Antibody Fv design against the RNA-binding protein KhpA

A lysine on a helix, with an arginine about one turn away on either side, marked the site addressed on KhpA, an RNA-binding protein from Eubacteriales. Near this basic patch lay a short loop, a small hydrophobic surface and a strand with acidic side chains. Every structure and outcome described here was computed, and none came from a binding experiment.

Target sequence: MKELVEVIARSLVDNPSEVSVNELQGEQSIILELKVAPEDMGKVIGKQGRIAKAIRTVVKAAAIKDDKKVVVEIIDVKS

Starting Fv: VH: QVQLQQSGPRLVRPSQTLSLTCAISGDSISRADRFWSWIRQSPSRGLEWLGRTQVYPGGKDDYAVSVKSRITVNPDTSRNQFTLQLNSVTPEDTALYYCARGGGPEPDNPNTLAYWGQGTLVTVSS VL: QSALTQPASVSGSPGQSITISCTGTSSDIGGYDDVSWYQQHPDKAPKVLLYEVSERPSGVSSRFSGSKSGNTASLTISGLQAEDQADYHCSSGADDDEVVFGGGTKLTVL

Structure prediction before any mutation:
């Protein structure tokens, strides 16, 4: 899951070297924190959040066979 | 857990500006893909979405056509809050006003208002 | 801009199923798969029951289900209970990045 998000995000941004994903264990879910450069936030969120939603949809589909809930948070590098 | 706490005056005179504040706890207004909205409710019109803001480089505010010329939704990242400013009010702006959050990781839809403030009844009257 | 049409009231008996309709146009319900349903008890803020036509947030009972056909969305409440007595609102994403609401439906449990 982590690698999937990294590949997608790197294809969307101008600064792929600043893309990172941290995996955290939540109570009933896995949390993926996608970090990107501040100037790339719009490219991974998209108009009205449509790109972010597409990323989450793909991750959710890939997570089905693991019977785990995966949550994606998008964080700028400054956070 | 995400909580939205509203404040602001209950009475506003016609032609003045209605200003309301929504304070956020359990989340940050600066987080990406959060959409901070104002909605109002009256017996004659039911629920009416007014507009929203988001805070990140390239974010865009959206406003309902019916109020677009009079409304501003402003984030305040230092206080973790956002405000409604509605100019030139008339008695038809009398309503129960709500703030709400759309978007985030779950539900991940900007148009799905999963967290609401407690409501502020605003009367516009002489 | 368009408003969504809901019946003003519906009623049912405990244990029955009821359906509330929400009709819009191709500029909202028909053009987007982006219908939400909200439950509102007296003096309370609305609570989301469904989004994207049929998706249930965590913690919402499976007694609530949704569908759409053309320009009309439906909320179905099965196994009706006394606490289901409330106002129900539909909403949809719409053209020009707006969100539109229906007029609301008062559900009475008899």
């Amino acid at each position: 899951m982590k690698e999937l998000v990294e590949v997608i995000a790197r294809s969307l941004v101008d600064n792929p070297s600043e893309v990172s994903v941290n995996e955290l264990q939540g109570e009933q879910s896995i949390i993926l924190e996608l970090k990107v450069a501040p100037e790339d936030m719009g490219k991974v969120i998209g108009k009205q959040g449509r790109i972010a939603k597409a990323i989450r949809t793909v991750v959710k589909a890939a997570a089905i066979k693991d019977d785990k809930k995966v949550v994606v948070e998008i964080i700028d590098v400054k956070s | 857990q995400v909580q939205l706490q509203q404040s602001g005056p209950r009475l506003v005179r016609p032609s003045q500006t209605l200003s309301l504040t929504c304070a956020i706890s359990g989340d940050s207004i600066s987080r990406a893909d959060r959409f901070w909205s104002w909605i109002r409710q009256s017996p004659s019109r039911g629920l009416e979405w007014l507009g929203r803001t988001q805070v990140y480089p390239g974010g865009k505010d959206d406003y309902a056509v019916s109020v677009k010329s009079r409304i501003t939704v402003n984030p305040d990242t230092s206080r973790n809050q956002f405000t409604l400013q509605l100019n030139s009010v008339t008695p038809e702006d009398t309503a129960l006003y709500y703030c709400a959050r759309g978007g985030g990781p779950e539900p991940d839809n900007p148009n799905t208002l999963a967290y609401w403030g407690q409501g502020t009844l605003v009367t516009v009257s002489s | 801009q368009s408003a969504l049409t809901q019946p003003a009231s519906v009623s049912g008996s405990p244990g029955q199923s009821i359906t509330i309709s929400c009709t819009g146009t191709s500029s909202d319900i028909g053009g987007y798969d982006d219908v939400s349903w909200y439950q509102q008890h007296p003096d309370k803020a609305p609570k989301v029951l469904l989004y994207e036509v049929s998706e249930r947030p965590s913690g919402v009972s499976s007694r609530f289900s949704g569908s759409k056909s053309g320009n009309t969305a439906s909320l179905t409440i099965s196994g009706l209970q006394a606490e289901d007595q409330a106002d129900y609102h539909c909403s949809s994403g719409a053209d020009d990045d707006e969100v539109v609401f229906g007029g609301g439906t008062k559900l009475t449990v008899l």

Numbering ran sequentially along each chain, without an antibody scheme. Binder residues are labelled heavy-chain or light-chain, and residues with neither label belong to the target. At each step a script made swaps in the template, meaning the best design up to that point, and the result was compared with it. Swaps were carried forward only where stated.

Step 1 combined heavy-chain A32->V in CDR-H1 with heavy-chain Y56->I in CDR-H2. The alanine had grazed target M41, I45 and I74, while the tyrosine had rested against M41, G42 and I45. The design ranked worse than the start. It could not be placed reliably on the target, so no new contacts were available to explain the drop or assign it to either swap.

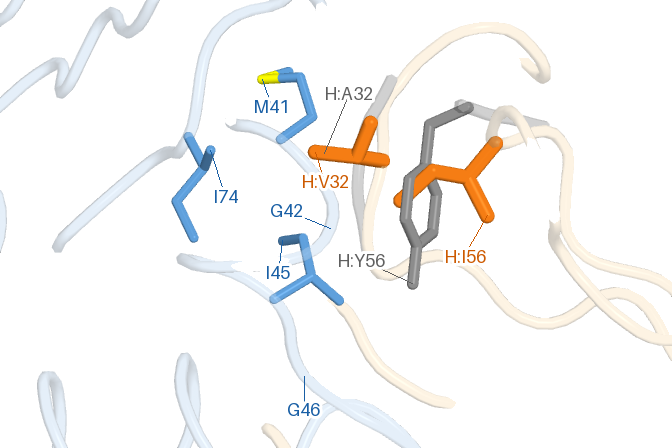
Heavy-chain Y56->I and A32->V near target M41, G42, I45 and I74, with old side chains in gray, new ones in orange and target residues in blue. Dashes in these pictures mark polar contacts in a single prediction; the description keeps to bonds found in a majority of the models.

Step 2 made heavy-chain D108->S and P110->A in CDR-H3. The aspartate had lain against target K53 and R56, forming a salt bridge with K53, and the proline had only brushed Q48. This design was predicted to bind more tightly and became the template. The serine stayed against K53 and hydrogen-bonded to R56, and the alanine settled onto Q48. Heavy-chain F35 also reached target G49, and heavy-chain P57 reached target G42. Removing a rigid proline may have let the loop seat more closely, though the two swaps were not separated here.

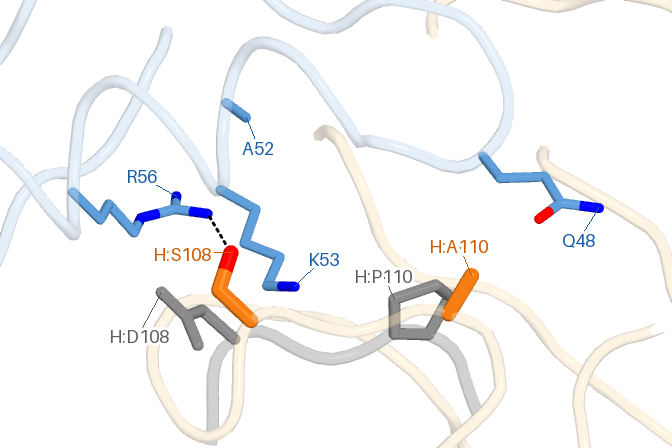
Heavy-chain D108->S and P110->A with target Q48, A52, K53 and R56.

Step 3 paired heavy-chain Y56->W with heavy-chain N109->I. In this template the tyrosine had touched target M41 and hydrogen-bonded to D76, and the asparagine had just reached K53. The pair scored above the template and was carried forward. The tryptophan covered M41, G42 and I45, and the isoleucine lay along R50 and K53. Heavy-chain A110 and N111 gained hydrogen bonds to target Q48, the former between backbones, and heavy-chain R31 regained a salt bridge to target E73, while heavy-chain P57 and E106 lost contacts. Arginine and lysine have long hydrocarbon stems, and burying them under isoleucine plausibly contributed.

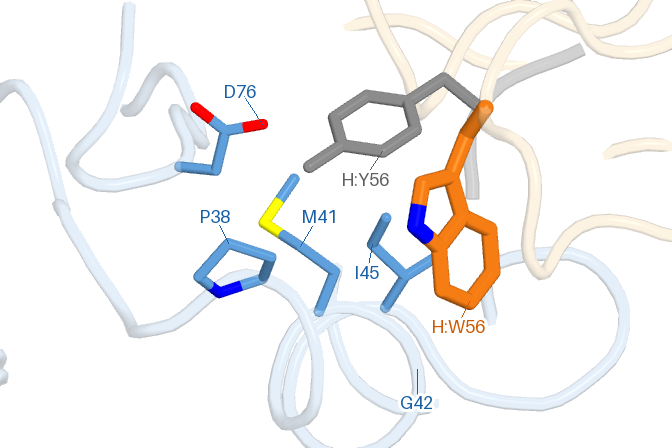
Heavy-chain Y56->W beside target M41, G42, I45 and D76.

Step 4 tried heavy-chain R31->N and W56->V. The arginine had paired with target E73, and the tryptophan had spanned M41, G42 and I45. The design ranked about level with the template, which was kept. The asparagine made no lasting contact and the valine touched only M41. Unless the swaps offset each other, neither that salt bridge nor the large ring appeared essential.

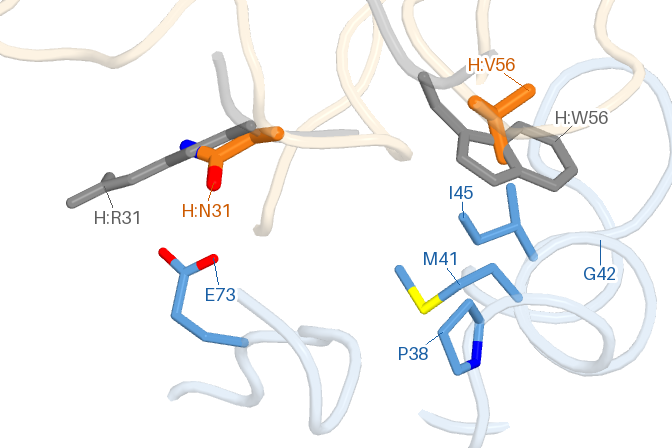
Heavy-chain W56->V and R31->N with target M41, G42, I45 and E73.

Step 5 introduced heavy-chain S108->D and, in CDR-L2, light-chain E52->K. The serine had touched target K53 and hydrogen-bonded to R56, and the glutamate had formed salt bridges with R50 and K53. The result was a far poorer predicted binder. Although the aspartate paired with K53, the new lysine put a positive charge beside that same residue, and the backbone hydrogen bond to Q48 disappeared. Charge reversal against the basic patch was the likeliest cause, with the aspartate possibly adding to it.

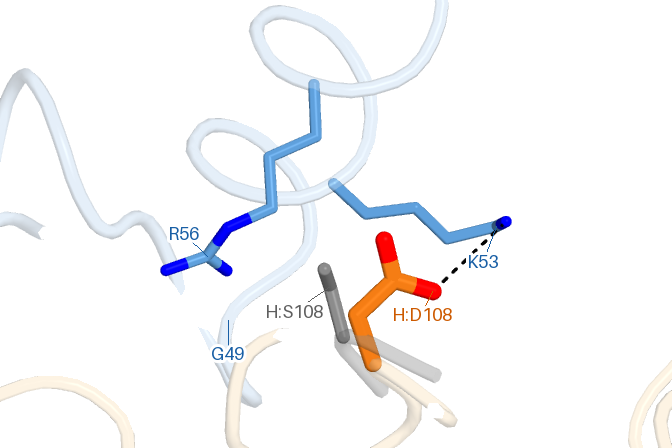
Heavy-chain S108->D next to target G49, K53 and R56.

Step 6 made heavy-chain R34->V and light-chain E52->F. The arginine had formed a salt bridge with target E73 while sitting near the like charge of R56, and the glutamate had engaged R50 and K53. The design scored below the template. The valine had no steady partner, and the phenylalanine leaned on K53 without being able to balance its charge. Losing salt bridges on both sides of the site probably outweighed any relief of repulsion near R56.

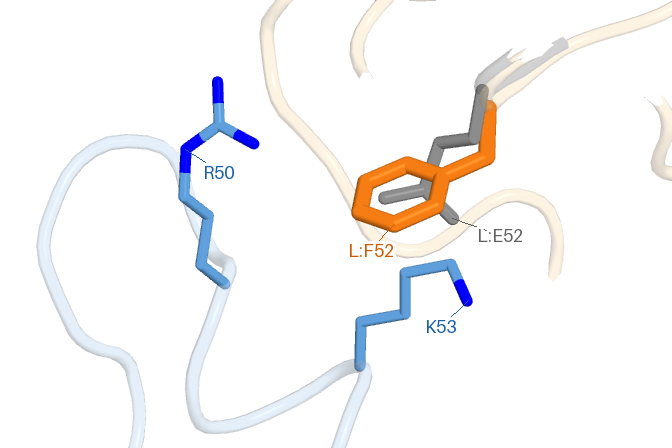
Light-chain E52->F beside target R50 and K53.

Step 7 changed neighbours in CDR-H1, with heavy-chain D33->K and R34->L. The aspartate had touched target I45 and paired with R56, close to E73, and the arginine had paired with E73. This variant ranked far worse, and its position on the target was too uncertain to read contacts from. The original acid and base had complemented target R56 and E73, so breaking that match was a reasonable but unconfirmed explanation.

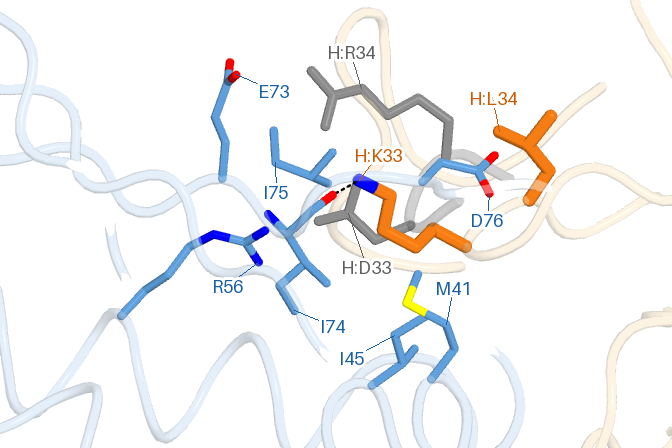
Heavy-chain D33->K and R34->L with target I45, R56 and E73.

Step 8 brought in heavy-chain F35->I and N111->F. Both old residues had faced the target loop, the phenylalanine resting on Q48 and G49 and the asparagine hydrogen-bonding to Q48. The design was predicted to bind more weakly. The isoleucine made no stable contact, the new phenylalanine met Q48 without a hydrogen bond, and heavy-chain I109 slipped off target R50. A ring in a different place apparently could not replace the original mix of flat surface and polar partner.

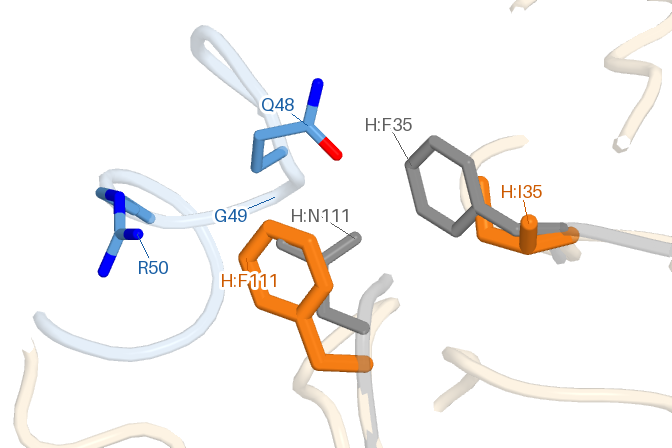
Heavy-chain N111->F and F35->I around target Q48, G49 and R50.

Step 9 placed two valines in CDR-H3 through heavy-chain S108->V and I109->V. The serine had contacted target K53 and R56, and the isoleucine R50 and K53. The ranking was essentially unchanged, and the template stayed. Heavy-chain V108 only skimmed target G49 and K53, but heavy-chain V109 still lay against both R50 and K53, and heavy-chain D33 picked up target A52. This suggested that the serine's hydrogen bond was dispensable and that a smaller branched side chain could cover the same stems.

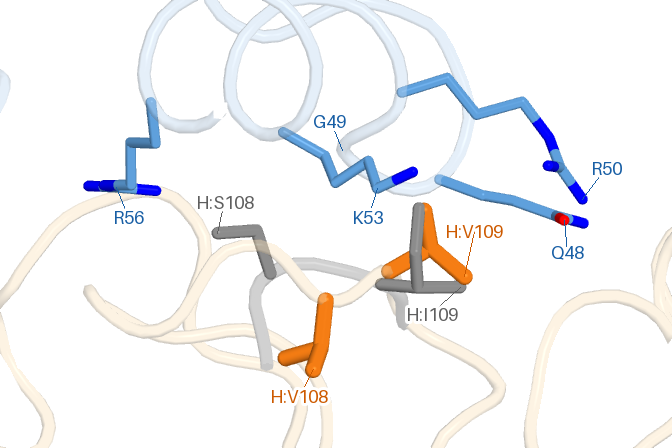
Heavy-chain I109->V and S108->V with target G49, R50, K53 and R56.

Step 10 used heavy-chain R31->K and I109->R. The arginine had been salt-bridged to target E73, and the isoleucine had covered R50 and K53. The variant ranked worse. The lysine preserved the bridge to E73, whereas the new arginine touched only K53, and light-chain D34 lost its salt bridge to target R50. Adding positive charge to an already basic patch seemed the more likely problem.

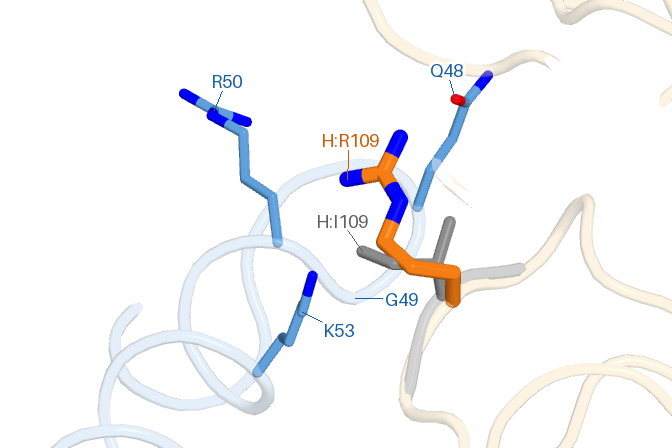
Heavy-chain I109->R near target Q48, G49, R50 and K53.

Step 11 tested heavy-chain S108->D and I109->S, replacing the serine that had hydrogen-bonded to target R56 and the isoleucine that had lain along R50 and K53. It gave a poorer predicted binder. The aspartate contacted K53 and R56 and formed a salt bridge with K53, but the new serine held nothing steadily. Heavy-chain R31, D33 and F35 also lost contacts. The added charge pair apparently did not make up for the missing nonpolar cover.

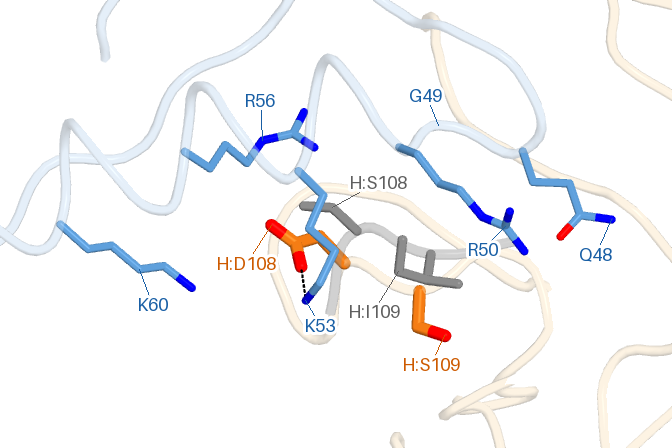
Heavy-chain S108->D and I109->S with target R50, K53, R56 and K60.

Step 12 joined heavy-chain R31->N to heavy-chain I109->Y. The old residues had met target E73 and the R50 and K53 pair, respectively. The design scored below the template. The asparagine lost E73, while the tyrosine touched both basic residues and hydrogen-bonded to R50. However, light-chain D34 gave up its bridge to target R50, and heavy-chain S108 came away from target K53. Since the same asparagine had been tolerated in step 4, the bulky ring may have been displacing useful neighbouring contacts.

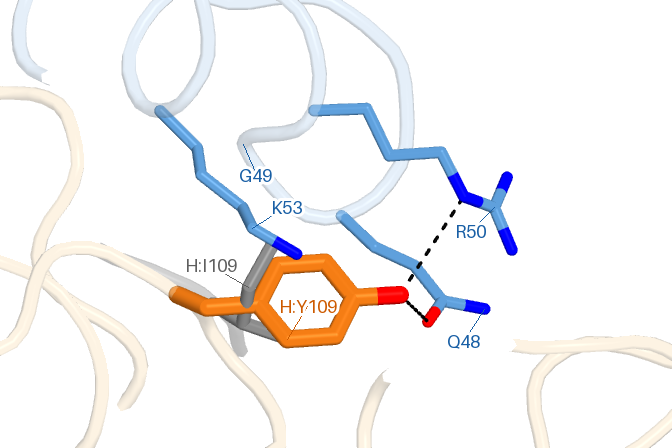
Heavy-chain I109->Y beside target Q48, G49, R50 and K53.

Step 13 made heavy-chain G104->N and I109->V. The glycine had hydrogen-bonded to target R56 through its backbone, and the isoleucine had rested on R50 and K53. This design was predicted to bind far more weakly. The asparagine formed hydrogen bonds to R56 and E73, yet heavy-chain P105 left target V71 and the valine kept only K53. That valine had been tolerated in step 9, which pointed to the loss of glycine. The new contacts did not explain so large a drop, but a side chain here may have distorted the loop.

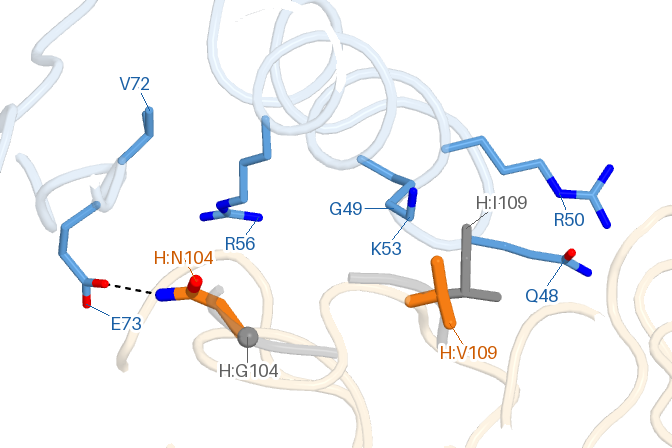
Heavy-chain I109->V and G104->N with target R50, K53, R56 and E73.

Step 14 combined heavy-chain W56->Y and I109->P. The tryptophan had covered target M41, G42 and I45, and the isoleucine R50 and K53. The combination ranked worse. The tyrosine retained M41 and I45, but the proline made only glancing contact with Q48 and K53. Proline restricts the backbone and has little reach, so it was the more plausible source of the loss.

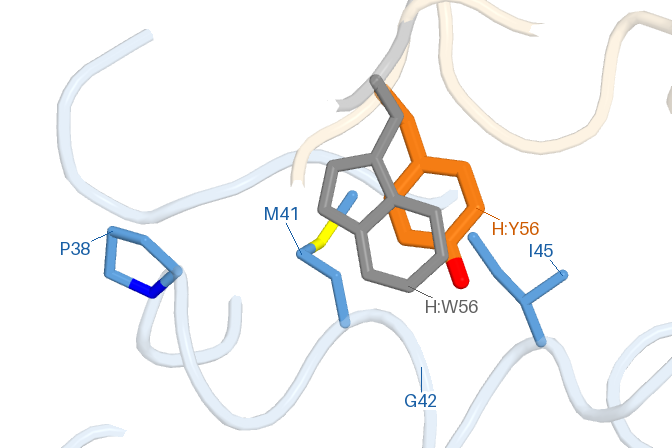
Heavy-chain W56->Y against target P38, M41, G42 and I45.

Step 15 tried heavy-chain R31->K with heavy-chain Q54->N in CDR-H2. The arginine had paired with target E73, and the glutamine had made no consistent target contact. The result was a better predicted binder and became the template. The lysine scarcely reached E73, and the asparagine remained off the target. Nearby, heavy-chain P57 came to rest on target P38 and M41, while heavy-chain W56 lost target G42. The swapped residues' own contacts did not account for the gain, which may have come from a small shift of CDR-H2.

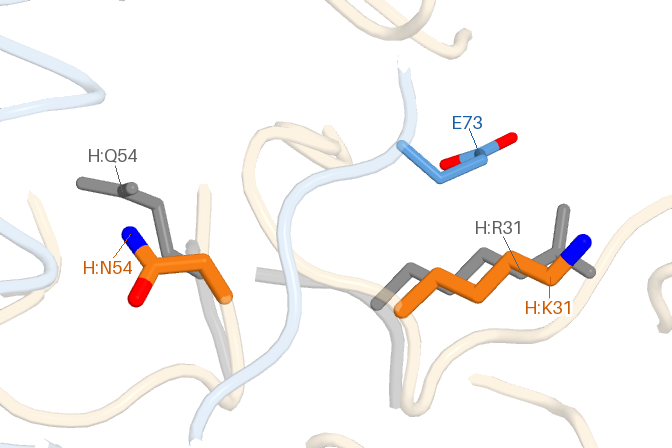
Heavy-chain R31->K and Q54->N with target E73.

Step 16 introduced heavy-chain D33->G and W56->Y. The aspartate had touched target I45 and bridged to R56, and the tryptophan had lain on M41 and I45. The design scored below the new template. The tyrosine covered M41, G42 and I45, but the glycine only grazed I45 and offered R56 no charge. Heavy-chain P57 also lost target M41, and light-chain E52 its bridge to target R50. With the hydrophobic patch still occupied, removing the aspartate was the likelier cause.

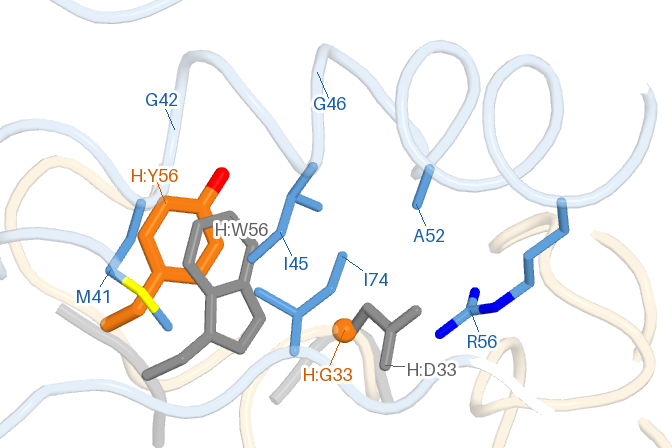
Heavy-chain W56->Y and D33->G with target M41, G42, I45 and R56.

Step 17 made heavy-chain E106->D and I109->P. The glutamate had been in faint contact with target K60, and the isoleucine had spanned R50 and K53. Predicted binding was weaker. The shorter acid found no steady partner, the proline touched only K53, and light-chain E52 lost its salt bridge to target R50. As in step 14, proline left R50 uncovered, which probably mattered more than the marginal contact with K60.

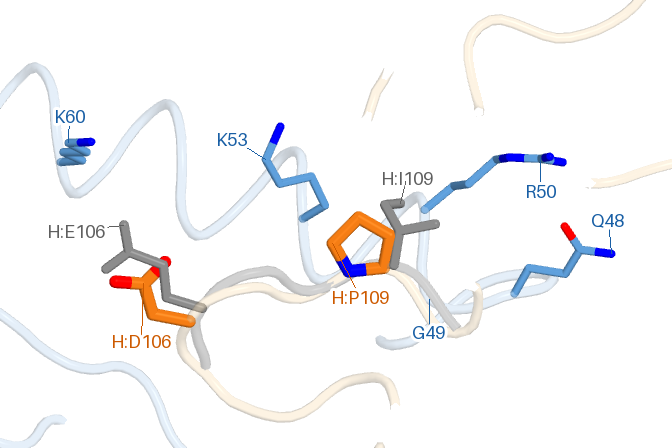
Heavy-chain I109->P and E106->D near target R50, K53 and K60.

Step 18 applied heavy-chain S108->D and I109->S to the current template, where the serine had still met target K53 and R56 and the isoleucine R50 and K53. As in step 11, the pair ranked worse. The aspartate lay against K53 and R56, this time without a salt bridge, and the new serine made no lasting contact. The backbone hydrogen bonds to R56 and Q48 were lost, as was the bridge from light-chain D34 to target R50. The original pair thus seemed to help seat the surrounding loop.

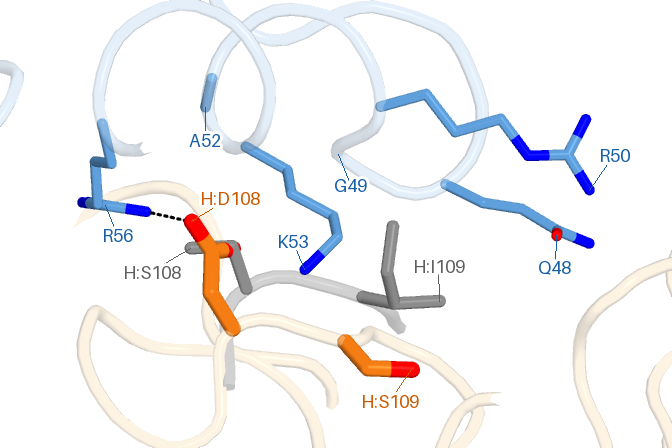
Heavy-chain S108->D and I109->S with target Q48, R50, K53 and R56.

The best design overall came from step 15 and carried heavy-chain R31->K, Q54->N, Y56->W, D108->S, N109->I and P110->A, with the light chain unchanged. It ranked far better than the start, and its interface was predicted with confidence.

Final Fv: VH: QVQLQQSGPRLVRPSQTLSLTCAISGDSISKADRFWSWIRQSPSRGLEWLGRTNVWPGGKDDYAVSVKSRITVNPDTSRNQFTLQLNSVTPEDTALYYCARGGGPEPSIANTLAYWGQGTLVTVSS VL: QSALTQPASVSGSPGQSITISCTGTSSDIGGYDDVSWYQQHPDKAPKVLLYEVSERPSGVSSRFSGSKSGNTASLTISGLQAEDQADYHCSSGADDDEVVFGGGTKLTVL

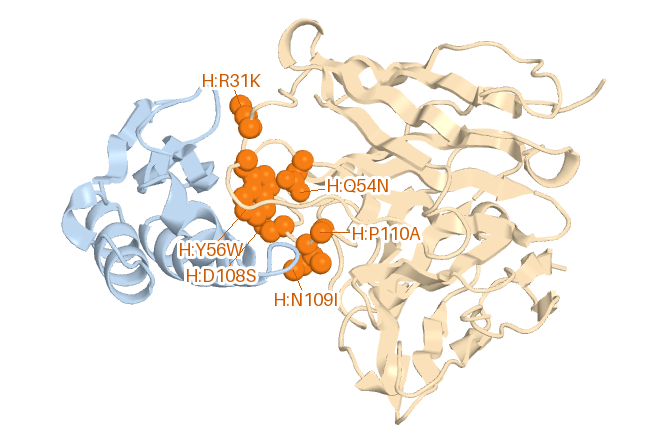
The whole final complex, with the target in pale blue, the binder in pale orange and the side chains that differ from the start as orange spheres.

The predictions favored a binder that met target R50 and K53 with both negative charge and nonpolar cover. Light-chain E52 and D34 supplied the acids, and heavy-chain position 109 supplied a branched aliphatic side chain, isoleucine or apparently valine. Across from target R56 and E73, they favored the complementary heavy-chain D33 and R34 together with heavy-chain G104. The target loop around Q48 was held by aromatic heavy-chain F35, small heavy-chain A110 and polar heavy-chain N111, with light-chain D97 also pairing with target K47. Target M41 and I45 took a hydrophobic partner at heavy-chain position 56, though tryptophan was not shown to be necessary. Small neutral residues suited heavy-chain position 108, and heavy-chain position 31 appeared tolerant.

Because swaps always came in pairs, these single-position preferences remained inferences. The predictions went most strongly against designs that put lysine in place of light-chain E52 or heavy-chain D33, or asparagine in place of heavy-chain G104. They also disfavored those that returned aspartate to heavy-chain position 108, or that put serine, proline, arginine or tyrosine at heavy-chain position 109, even when a new hydrogen bond or salt bridge came with the swap.